Designing a minibinder for a putative pre-16S rRNA nuclease

This site on a putative bacterial pre-16S rRNA nuclease posed a problem of mixed chemistry. A loop with exposed leucine and isoleucine side chains lay among acidic and basic residues, so a binder had to cover greasy surface while accommodating charges of both signs. All structures and binding outcomes here were computed, and none was measured.

Target sequence: MPRVLAIDYGDRHLGLALSDLLEITAQPFGTYTLKASQEENRKFFSDLVKEKKIEEIILGLPIRMDGTEGSRAELTRKFARWLEEATGQKVILWDERLTTKEALKRLDSFKGSFREKKAREDEQAAVIILETYLEKKRYHADRSEENS

Starting design, a helical minibinder of 93 residues: NLVGRALFEAVEMSDRYLERQGIAAPGRRIRRRIRRGLRRGGLSRAELARPMFSYMRAQRRAARAAGIELSEEEAEEILAEAYREAKRRLARQ

Structure prediction before any mutation:
Amino acid sequence: MPRVLAIDYGDRHLGLALSDLLEITAQPFGTYTLKASQEENRKFFSDLVKEKKIEEIILGLPIRMDGTEGSRAELTRKFARWLEEATGQKVILWDERLTTKEALKRLDSFKGSFREKKAREDEQAAVIILETYLEKKRYHADRSEENS
Amino acid sequence: NLVGRALFEAVEMSDRYLERQGIAAPGRRIRRRIRRGLRRGGLSRAELARPMFSYMRAQRRAARAAGIELSEEEAEEILAEAYREAKRRLARQ
């Protein structure tokens, strides 16, 4: 019954999404801005993992559209290792090549300020990552039942 | 579909648990909606979210009517425990 956390990793601003305990839905969980103090960042993630019973973390990996990795992907892999050490939980890297476009599409009717829209974009990217992961798991189960 | 059937049974089992705690069972309408979707060929993940959250809200409302404070987390845990058990039962069949 553990939760899954999905993270849209940027420079300092992270979009967060959590699954419910049934792993049916992906829910927006706000954003977190990385602090200069790594002690504060470590405390945030270790507390979150413990409090929300997270046992699996999905981290978006920014791959170029041609499938190659650049310096942002390298930074993301470095953050993944740090996160595994900070939380003790496995981090799965997830290809997010179309996630930003889908996030903007979902927010097309959003009427908030620019800052509010930007925060929603980061949050929605994390939701999309988590939705895609959960759908992959459900796809096989649903096909099995429909065919029987 | 397995997930939809498991959620249907989880609501039923959660209702029985709530009744043992003195809380009126709130799940009849939600079970009807899930059953209807199952008869139409199943429910997608998106289609299951609505009845799941509706049931959790109904749990909390019913608990409050009985003078029992039920947090959002507690309501989710009750349903999730029942869902896990429902999945185990269905896998045995």
């Amino acid at each position: 019954m553990p939760r899954v956390l999905a993270i849209d990793y940027g420079d300092r601003h992270l979009g967060l999404a959590l699954s419910d305990l049934l792993e049916i839905t992906a829910q927006p969980f706000g954003t977190y801005t990385l602090k200069a103090s790594q002690e504060e960042n470590r405390k945030f993630f270790s507390d979150l993992v413990k409090e929300k019973k997270i046992e699996e973390i999905i981290l978006g990996l920014p791959i170029r559209m041609d499938g190659t990795e650049g310096s942002r992907a390298e930074l993301t892999r470095k953050f993944a290792r740090w996160l595994e050490e900070a939380t003790g939980q496995k981090v799965i890297l997830w290809d997010e090549r179309l996630t930003t476009k889908e996030a903007l599409k979902r927010l097309d009717s959003f009427k908030g300020s620019f800052r509010e829209k930007k925060a929603r974009e980061d949050e929605q990217a994390a939701v999309i990552i988590l939705e895609t992961y959960l759908e992959k798991k459900r796809y096989h189960a649903d096909r099995s039942e429909e065919n029987s | 579909n397995l997930v939809g059937r498991a959620l249907f049974e989880a609501v039923e089992m959660s209702d029985r648990y709530l009744e043992r705690q003195g809380i009126a069972a709130p799940g009849r309408r939600i079970r009807r909606r899930i059953r209807r979707g199952l008869r139409r060929g199943g429910l997608s993940r998106a289609e299951l979210a609505r009845p799941m959250f509706s049931y959790m809200r109904a749990q909390r409302r019913a608990a409050r009517a009985a003078g029992i404070e039920l947090s959002e987390e507690e309501a989710e845990e009750i349903l999730a425990e029942a869902y896990r058990e429902a999945k185990r039962r269905l896998a045995r069949q």

Trial 1 made the mutation A49G in the binder's third helix, where the alanine only grazed the target's Ile24 and Thr25. The complex was predicted to form more readily, and this variant became the working design. Glycine grazed the same residues, while the binder's Arg45 gained contact with the target's Leu134. Losing the methyl group may have let the helix settle differently, though the contacts gave no firm explanation.

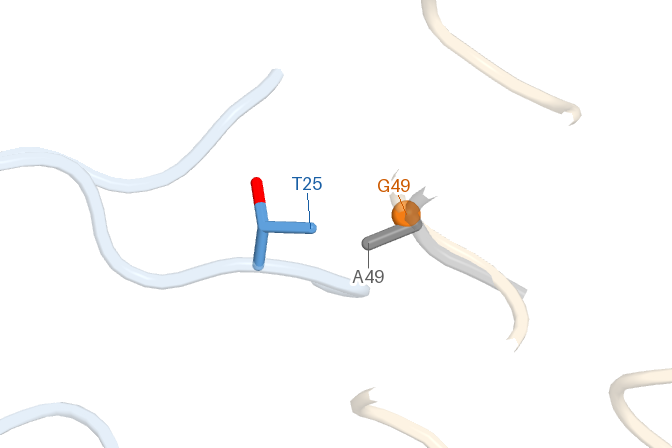
A49G beside the target's Thr25, with the old side chain gray, the new one orange and target residues blue. Only one of the repeated predictions is pictured each time, with dashes for its possible hydrogen bonds; the description keeps to bonds found in a majority of the models.

Trial 2 introduced A80P in the fourth helix, where the alanine rested against the target's Leu21 and Leu22. The working design was predicted to be by far the better binder and was kept. The variant could not be placed on the target with confidence. Proline lacks a backbone amide hydrogen and probably distorted the helix where it met the leucines.

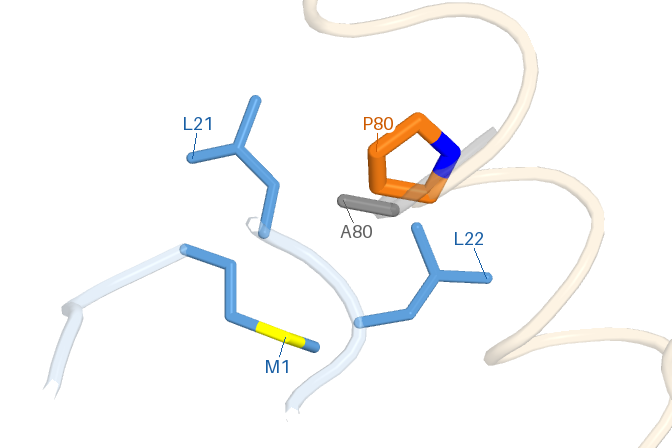
A80P with the target's Met1, Leu21 and Leu22.

Trial 3 combined V3Q, A46R and M52Y. The binder's Val3 had touched the target's Ile24, Ala46 had no steady partner, and Met52 lay against the target's Asp20, Leu22 and Ile24. Predicted affinity exceeded that of the working design, and all three mutations were carried forward. Gln3 lay against the target's Arg138, Arg46 formed a salt bridge with the target's Glu131 despite nearing its Arg106, and Tyr52 covered the target's Asp20, Leu22 and Thr25. The binder's Leu43 gained a backbone hydrogen bond to Arg138, while its Arg45 lost hydrogen bonds to the target backbone but escaped Arg138's like charge. Better charge pairing or broader loop coverage could have helped, but no mutation was isolated.

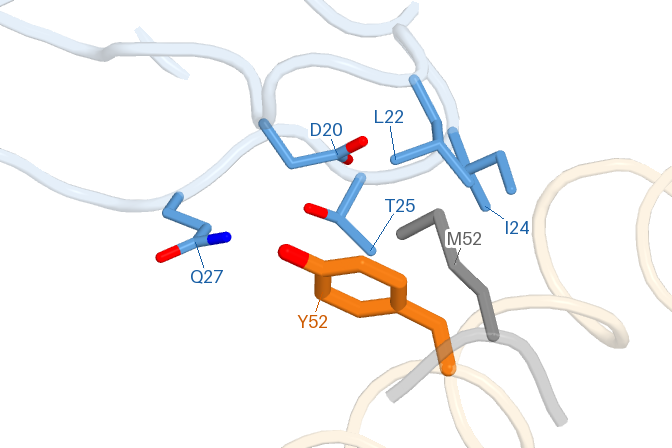
M52Y among the target's Asp20, Leu22, Ile24, Thr25 and Gln27.

Trial 4 tried L43W, R45W and E77V. The binder's Leu43 had its backbone bond to the target's Arg138, and Glu77 paired with the target's Lys53. Arg45 bridged to the target's Glu135, touched its Ile24 and Leu134, and hydrogen-bonded to the Ile24 backbone. The mutant was expected to bind less avidly than the working design and was dropped. Trp43 found no steady partner, Trp45 lay against the target's Thr25, Glu131 and Arg138, and Val77 only brushed its Leu21. The added hydrophobic surface apparently did not repay the lost polar bonds.

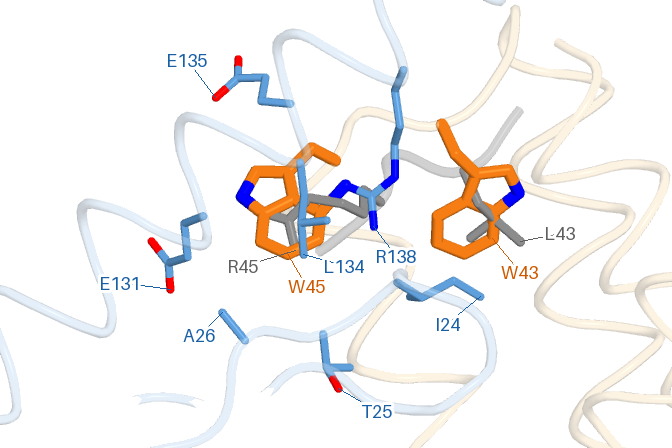
R45W and L43W near the target's Ile24, Thr25, Glu131, Leu134, Glu135 and Arg138.

Trial 5 restored two starting residues with R46A and G49A. The binder's Arg46 had sat between the target's Glu131 and Arg106, and Gly49 had grazed its Ile24 and Thr25. Predicted binding was about equal to that of the working design, which stayed unchanged. Ala46 only brushed the target's Glu135, and Ala49 made the same light contacts as glycine. Attraction and repulsion at Arg46 may have roughly cancelled, and the earlier benefit of glycine was not evident in this combination.

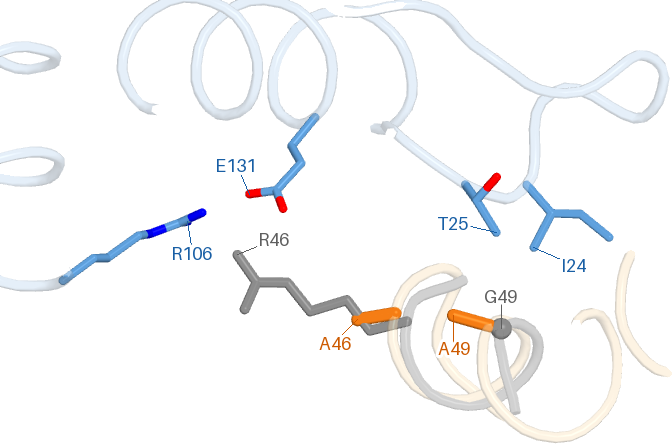
R46A and G49A with the target's Ile24, Thr25, Arg106 and Glu131.

Trial 6 brought together L7Y, F53Y and A80R. The binder's Leu7 had touched the target's Ile24, Phe53 its Thr25 and Gln27, and Ala80 its Leu21. Predicted binding fell sharply, and the mutations were discarded. No reliable arrangement of the complex emerged. A long, charged arginine seemed a poor fit for alanine's place against a leucine, but either tyrosine could have contributed.

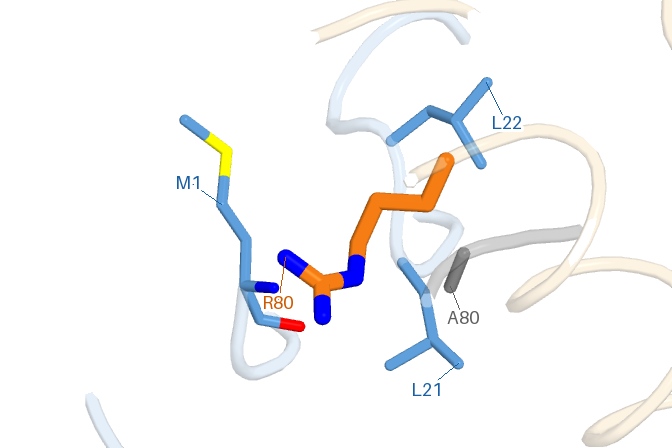
A80R beside the target's Met1, Leu21 and Leu22.

Trial 7 made Q3V, R46A and Y83R. The binder's Gln3 had lain against the target's Arg138, Arg46 had paired with its Glu131, and Tyr83 had covered its Leu22. The complex was predicted to form far less readily, so the working design stood. Val3 returned to the target's Ile24, Ala46 had no steady partner, and Arg83 still touched Leu22 but brought positive charge near Arg138. The binder's Tyr52 and Phe53 also lost contact with the target's Leu22 and Thr25, respectively. Since the other two mutations restored starting residues, Y83R was the likeliest cause, though it was not tested alone.

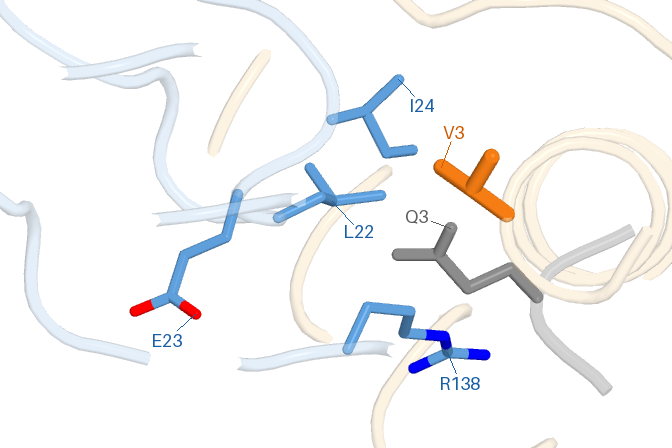
Q3V with the target's Leu22, Glu23, Ile24 and Arg138.

Trial 8 paired F53N with A80I, replacing the binder's ring against the target's Thr25 and Gln27 and its methyl group against Leu21. The working design was predicted to outperform this variant by a wide margin and was retained. The variant had no dependable bound position. Asparagine would have offered less packing surface, while branched isoleucine may have crowded the leucine despite being hydrophobic.

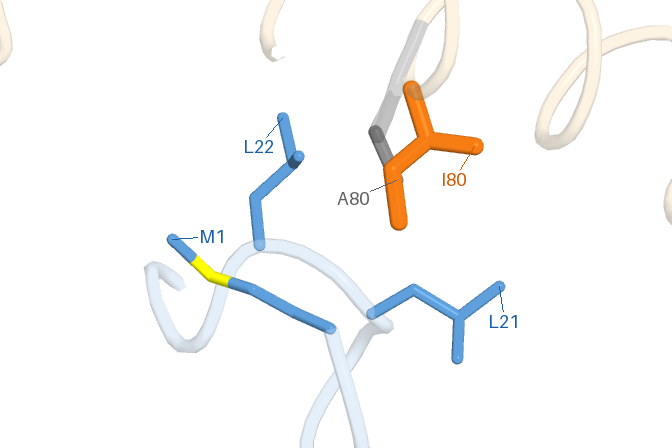
A80I next to the target's Met1, Leu21 and Leu22.

Trial 9 tested A80W and R84I, a helical turn apart, where the binder had touched the target's Leu21 and Met1, respectively. Predicted affinity trailed far behind that of the working design, and neither mutation was kept. The complex could not be modelled confidently. Tryptophan plausibly needed more room than position 80 offered, although the loss of Arg84 could also have mattered.

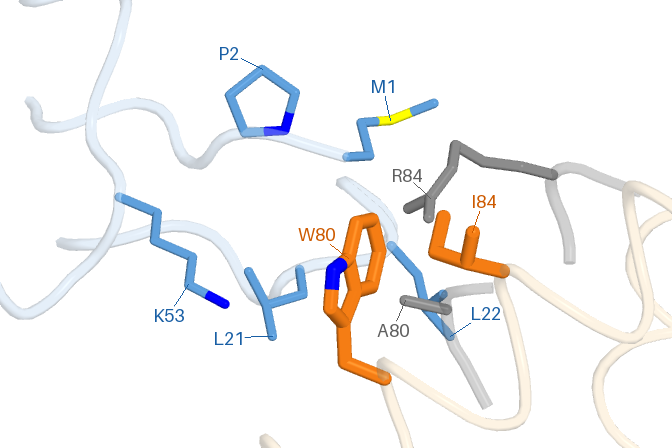
A80W and R84I with the target's Met1, Pro2, Leu21, Leu22 and Lys53.

Trial 10 combined S44Q, E76A and A80T. The binder's Ser44 had only skimmed the target's Arg138, and Ala80 had touched its Leu21. Glu76 had formed a salt bridge with the target's Arg3, hydrogen-bonded to its Leu21 backbone and lain against Leu21 and the like-charged Asp20. The mutant was expected to bind far less avidly and was set aside. Its placement was uncertain. Removing the carboxylate and adding a branched residue at position 80 were both plausible causes.

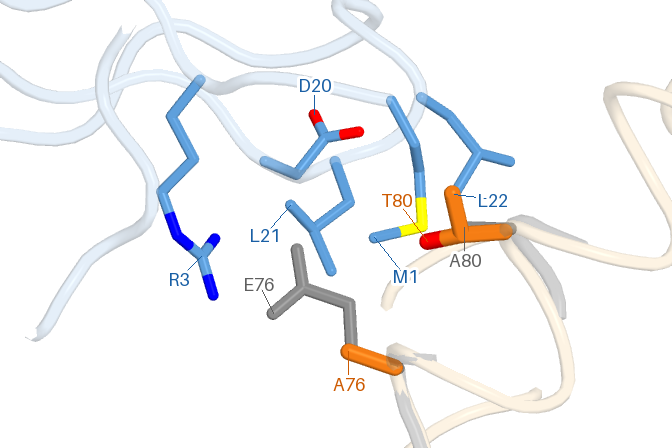
E76A and A80T, laid onto the earlier design's pose, with the target's Met1, Arg3, Asp20, Leu21 and Leu22.

Trial 11 made E76T alone, replacing the binder glutamate that engaged the target's Arg3, Asp20 and Leu21. Predicted binding was far worse than that of the working design, which was kept. Again no trustworthy complex emerged. Threonine is short, uncharged and less suited to a helix, and the result suggested that Glu76's salt bridge and backbone bond outweighed any repulsion from Asp20.

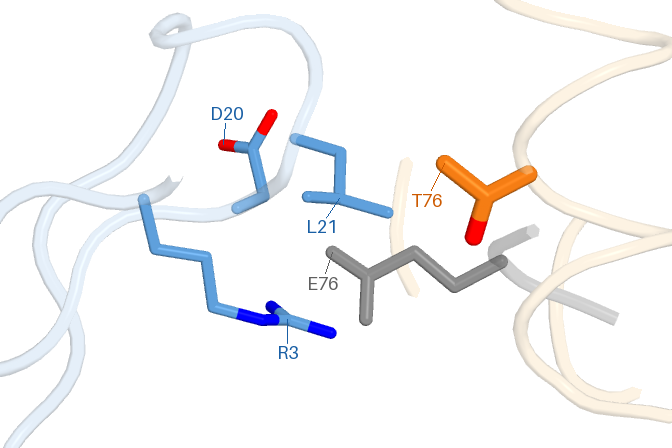
E76T facing the target's Arg3, Asp20 and Leu21.

Trial 12 joined F53Y, at the binder's contact with the target's Thr25 and Gln27, to E76D, at its contact with Arg3, Asp20 and Leu21. Predicted binding went down, and the pair was not adopted. Tyr53 kept the same partners. Asp76 kept the salt bridge and backbone bond but no longer nestled against Asp20. The binder's Glu73 also paired with the target's Arg3, while its Tyr52 lost the target's Leu22. The shorter acid may have altered the fit along the loop, though the new hydroxyl could not be excluded.

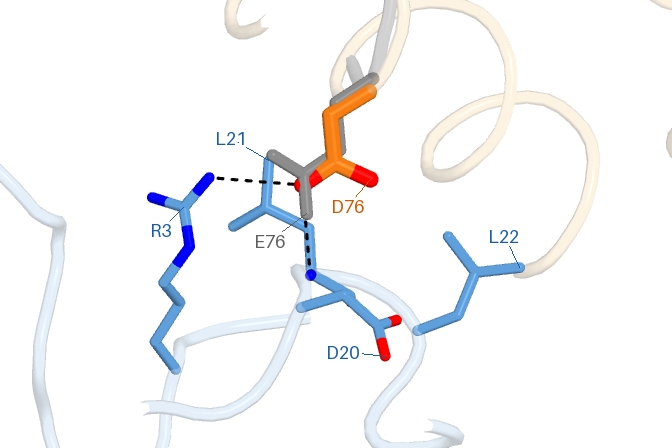
E76D with the target's Arg3, Asp20, Leu21 and Leu22.

Trial 13 introduced E73D, where the binder's glutamate had made only glancing contact with the target's Glu51 and Lys53. The complex was predicted to form about as readily, and the working design kept its glutamate. Asp73 had no steady partner, suggesting that those peripheral contacts contributed little.

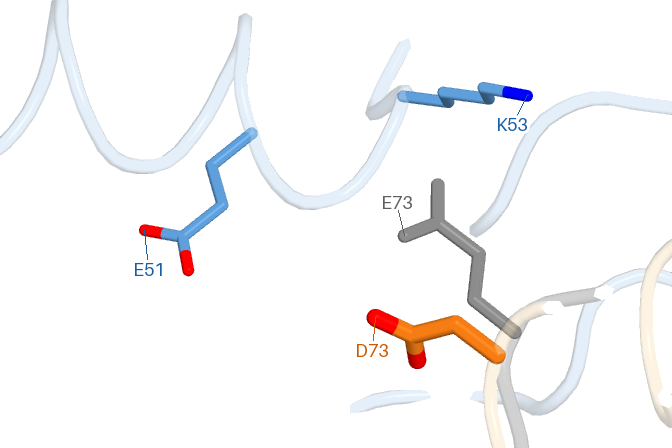
E73D near the target's Glu51 and Lys53.

Trial 14 made N1D and P51H. The binder's Asn1 had just brushed the target's Arg138, and Pro51, in the third helix, had no steady target contact. The variant was predicted to outperform the working design and replaced it. Asp1 formed a salt bridge with Arg138, although it lay near the target's Asp142. The binder's Leu2 gained a backbone hydrogen bond to Asp142, and its Gln3 bonded to the target's Glu23 backbone, while Arg45 lost contact with the target's Ile24. His51 had no steady partner. A better anchored N-terminus was a plausible explanation, but removing a helical proline may also have helped.

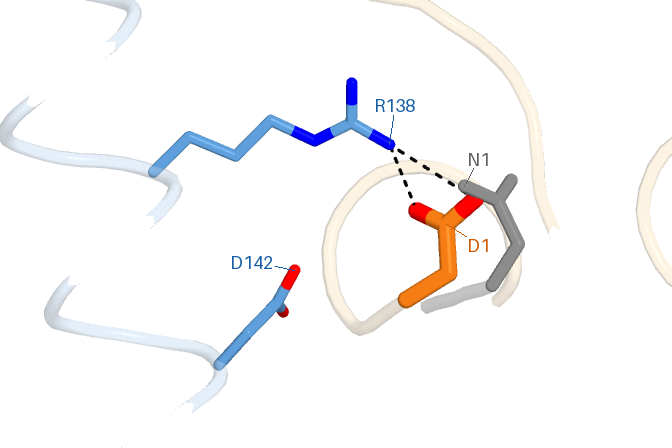
N1D beside the target's Arg138 and Asp142.

Trial 15 tried Q3E, G49A and K87R. The binder's Gln3 had touched the target's Arg138 and bonded to its Glu23 backbone, Gly49 had grazed its Ile24 and Thr25, and Lys87 had skimmed its Met1. Predicted affinity trailed that of the working design, so none was retained. Glu3 gained a salt bridge with Arg138, but the Glu23 bond disappeared, as did that between the binder's Leu2 and the target's Asp142. Ala49 and Arg87 kept the same faint contacts. Glutamate cannot donate a hydrogen bond as glutamine does, and another acid may have added little with Asp1 already serving Arg138, though Q3E was not isolated.

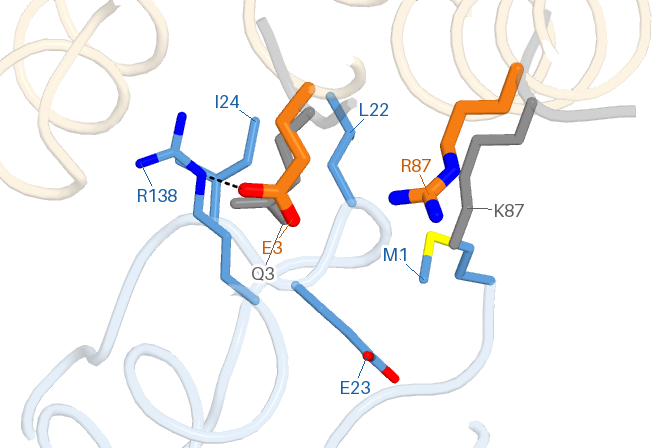
Q3E and K87R with the target's Met1, Leu22, Glu23, Ile24 and Arg138.

Trial 16 combined D1L, F53H and E76G. The binder's Asp1 had paired with the target's Arg138, Phe53 had covered its Thr25 and Gln27, and Glu76 had held its Arg3 and Leu21. The mutant was expected to bind far less avidly and was dropped. Leu1 made only a backbone bond to the target's Asp142, His53 kept only Thr25, and Gly76 merely brushed the target's Leu21 and Leu22. The binder's Glu73 picked up Arg3, apparently without compensating. The loss of Glu76 fitted the earlier results, but all three mutations removed contacts.

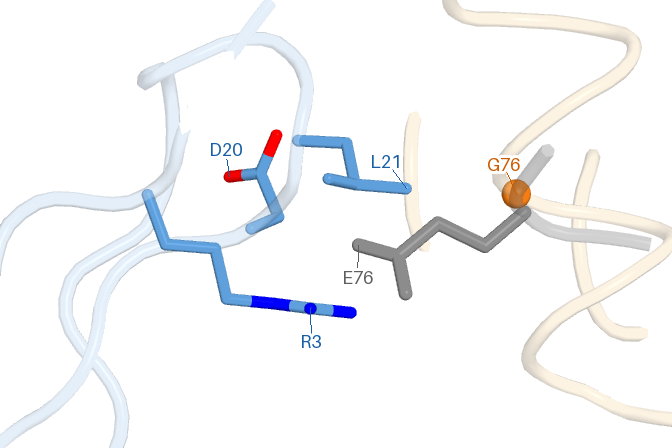
E76G with the target's Arg3, Asp20 and Leu21.

Trial 17 made Y17F in the binder's first helix, where the tyrosine had no steady target contact. Predicted binding was about the same, and the working design was unchanged. Phenylalanine likewise found no partner, so the hydroxyl probably mattered little to the interface.

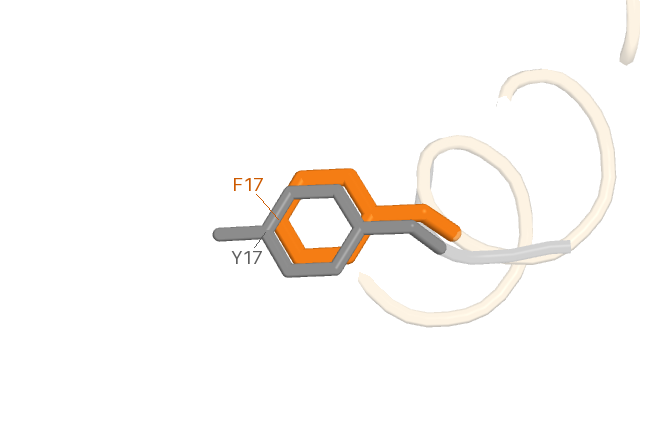
Y17F, with no target residue close enough to be drawn.

The best design overall came from trial 14 and carried N1D, V3Q, A46R, A49G, P51H and M52Y. It had a confidently modelled interface and was predicted to bind far better than the starting design.

Final design: DLQGRALFEAVEMSDRYLERQGIAAPGRRIRRRIRRGLRRGGLSRRELGRHYFSYMRAQRRAARAAGIELSEEEAEEILAEAYREAKRRLARQ

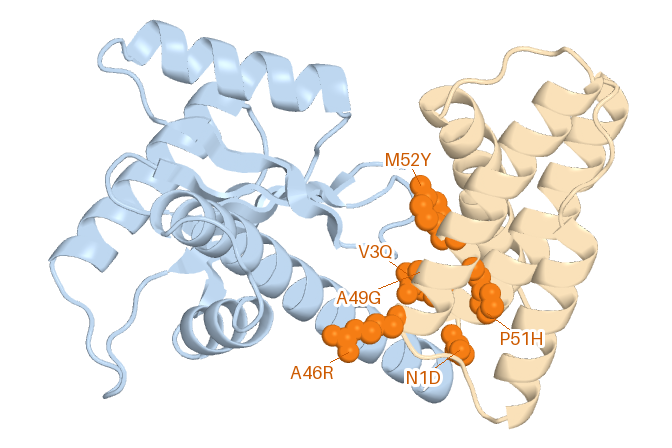
The whole final complex, with the target pale blue, the binder pale orange and side chains that differ from the start as orange spheres.

The predictions favored a close fit around the target's loop from Asp20 to Thr25. At binder position 76 they favored glutamate, reaching the target's Arg3 and the Leu21 backbone, and at position 80 they favored alanine against Leu21. Every variant that changed either was predicted to bind worse, although only E76T and A80P were tested alone. The favored design covered the rest of this patch with the binder's Leu7, Tyr52, Phe53, Leu79 and Tyr83, with Arg84 against the target's Met1.

Around that patch, the predictions favored complementary polar groups, on evidence from combined mutations: an acid at binder position 1 for the target's Arg138, a glutamine at 3 for its Glu23 backbone, an arginine at 45 for its Glu131 and Glu135, and a glutamate at 77 for its Lys53. Conservative changes at binder positions 17 and 73 made little predicted difference. The changes to avoid appeared to be proline or added bulk at 80, a shorter or uncharged residue at 76, positive charge at 83, and hydrophobic replacements for these salt bridges.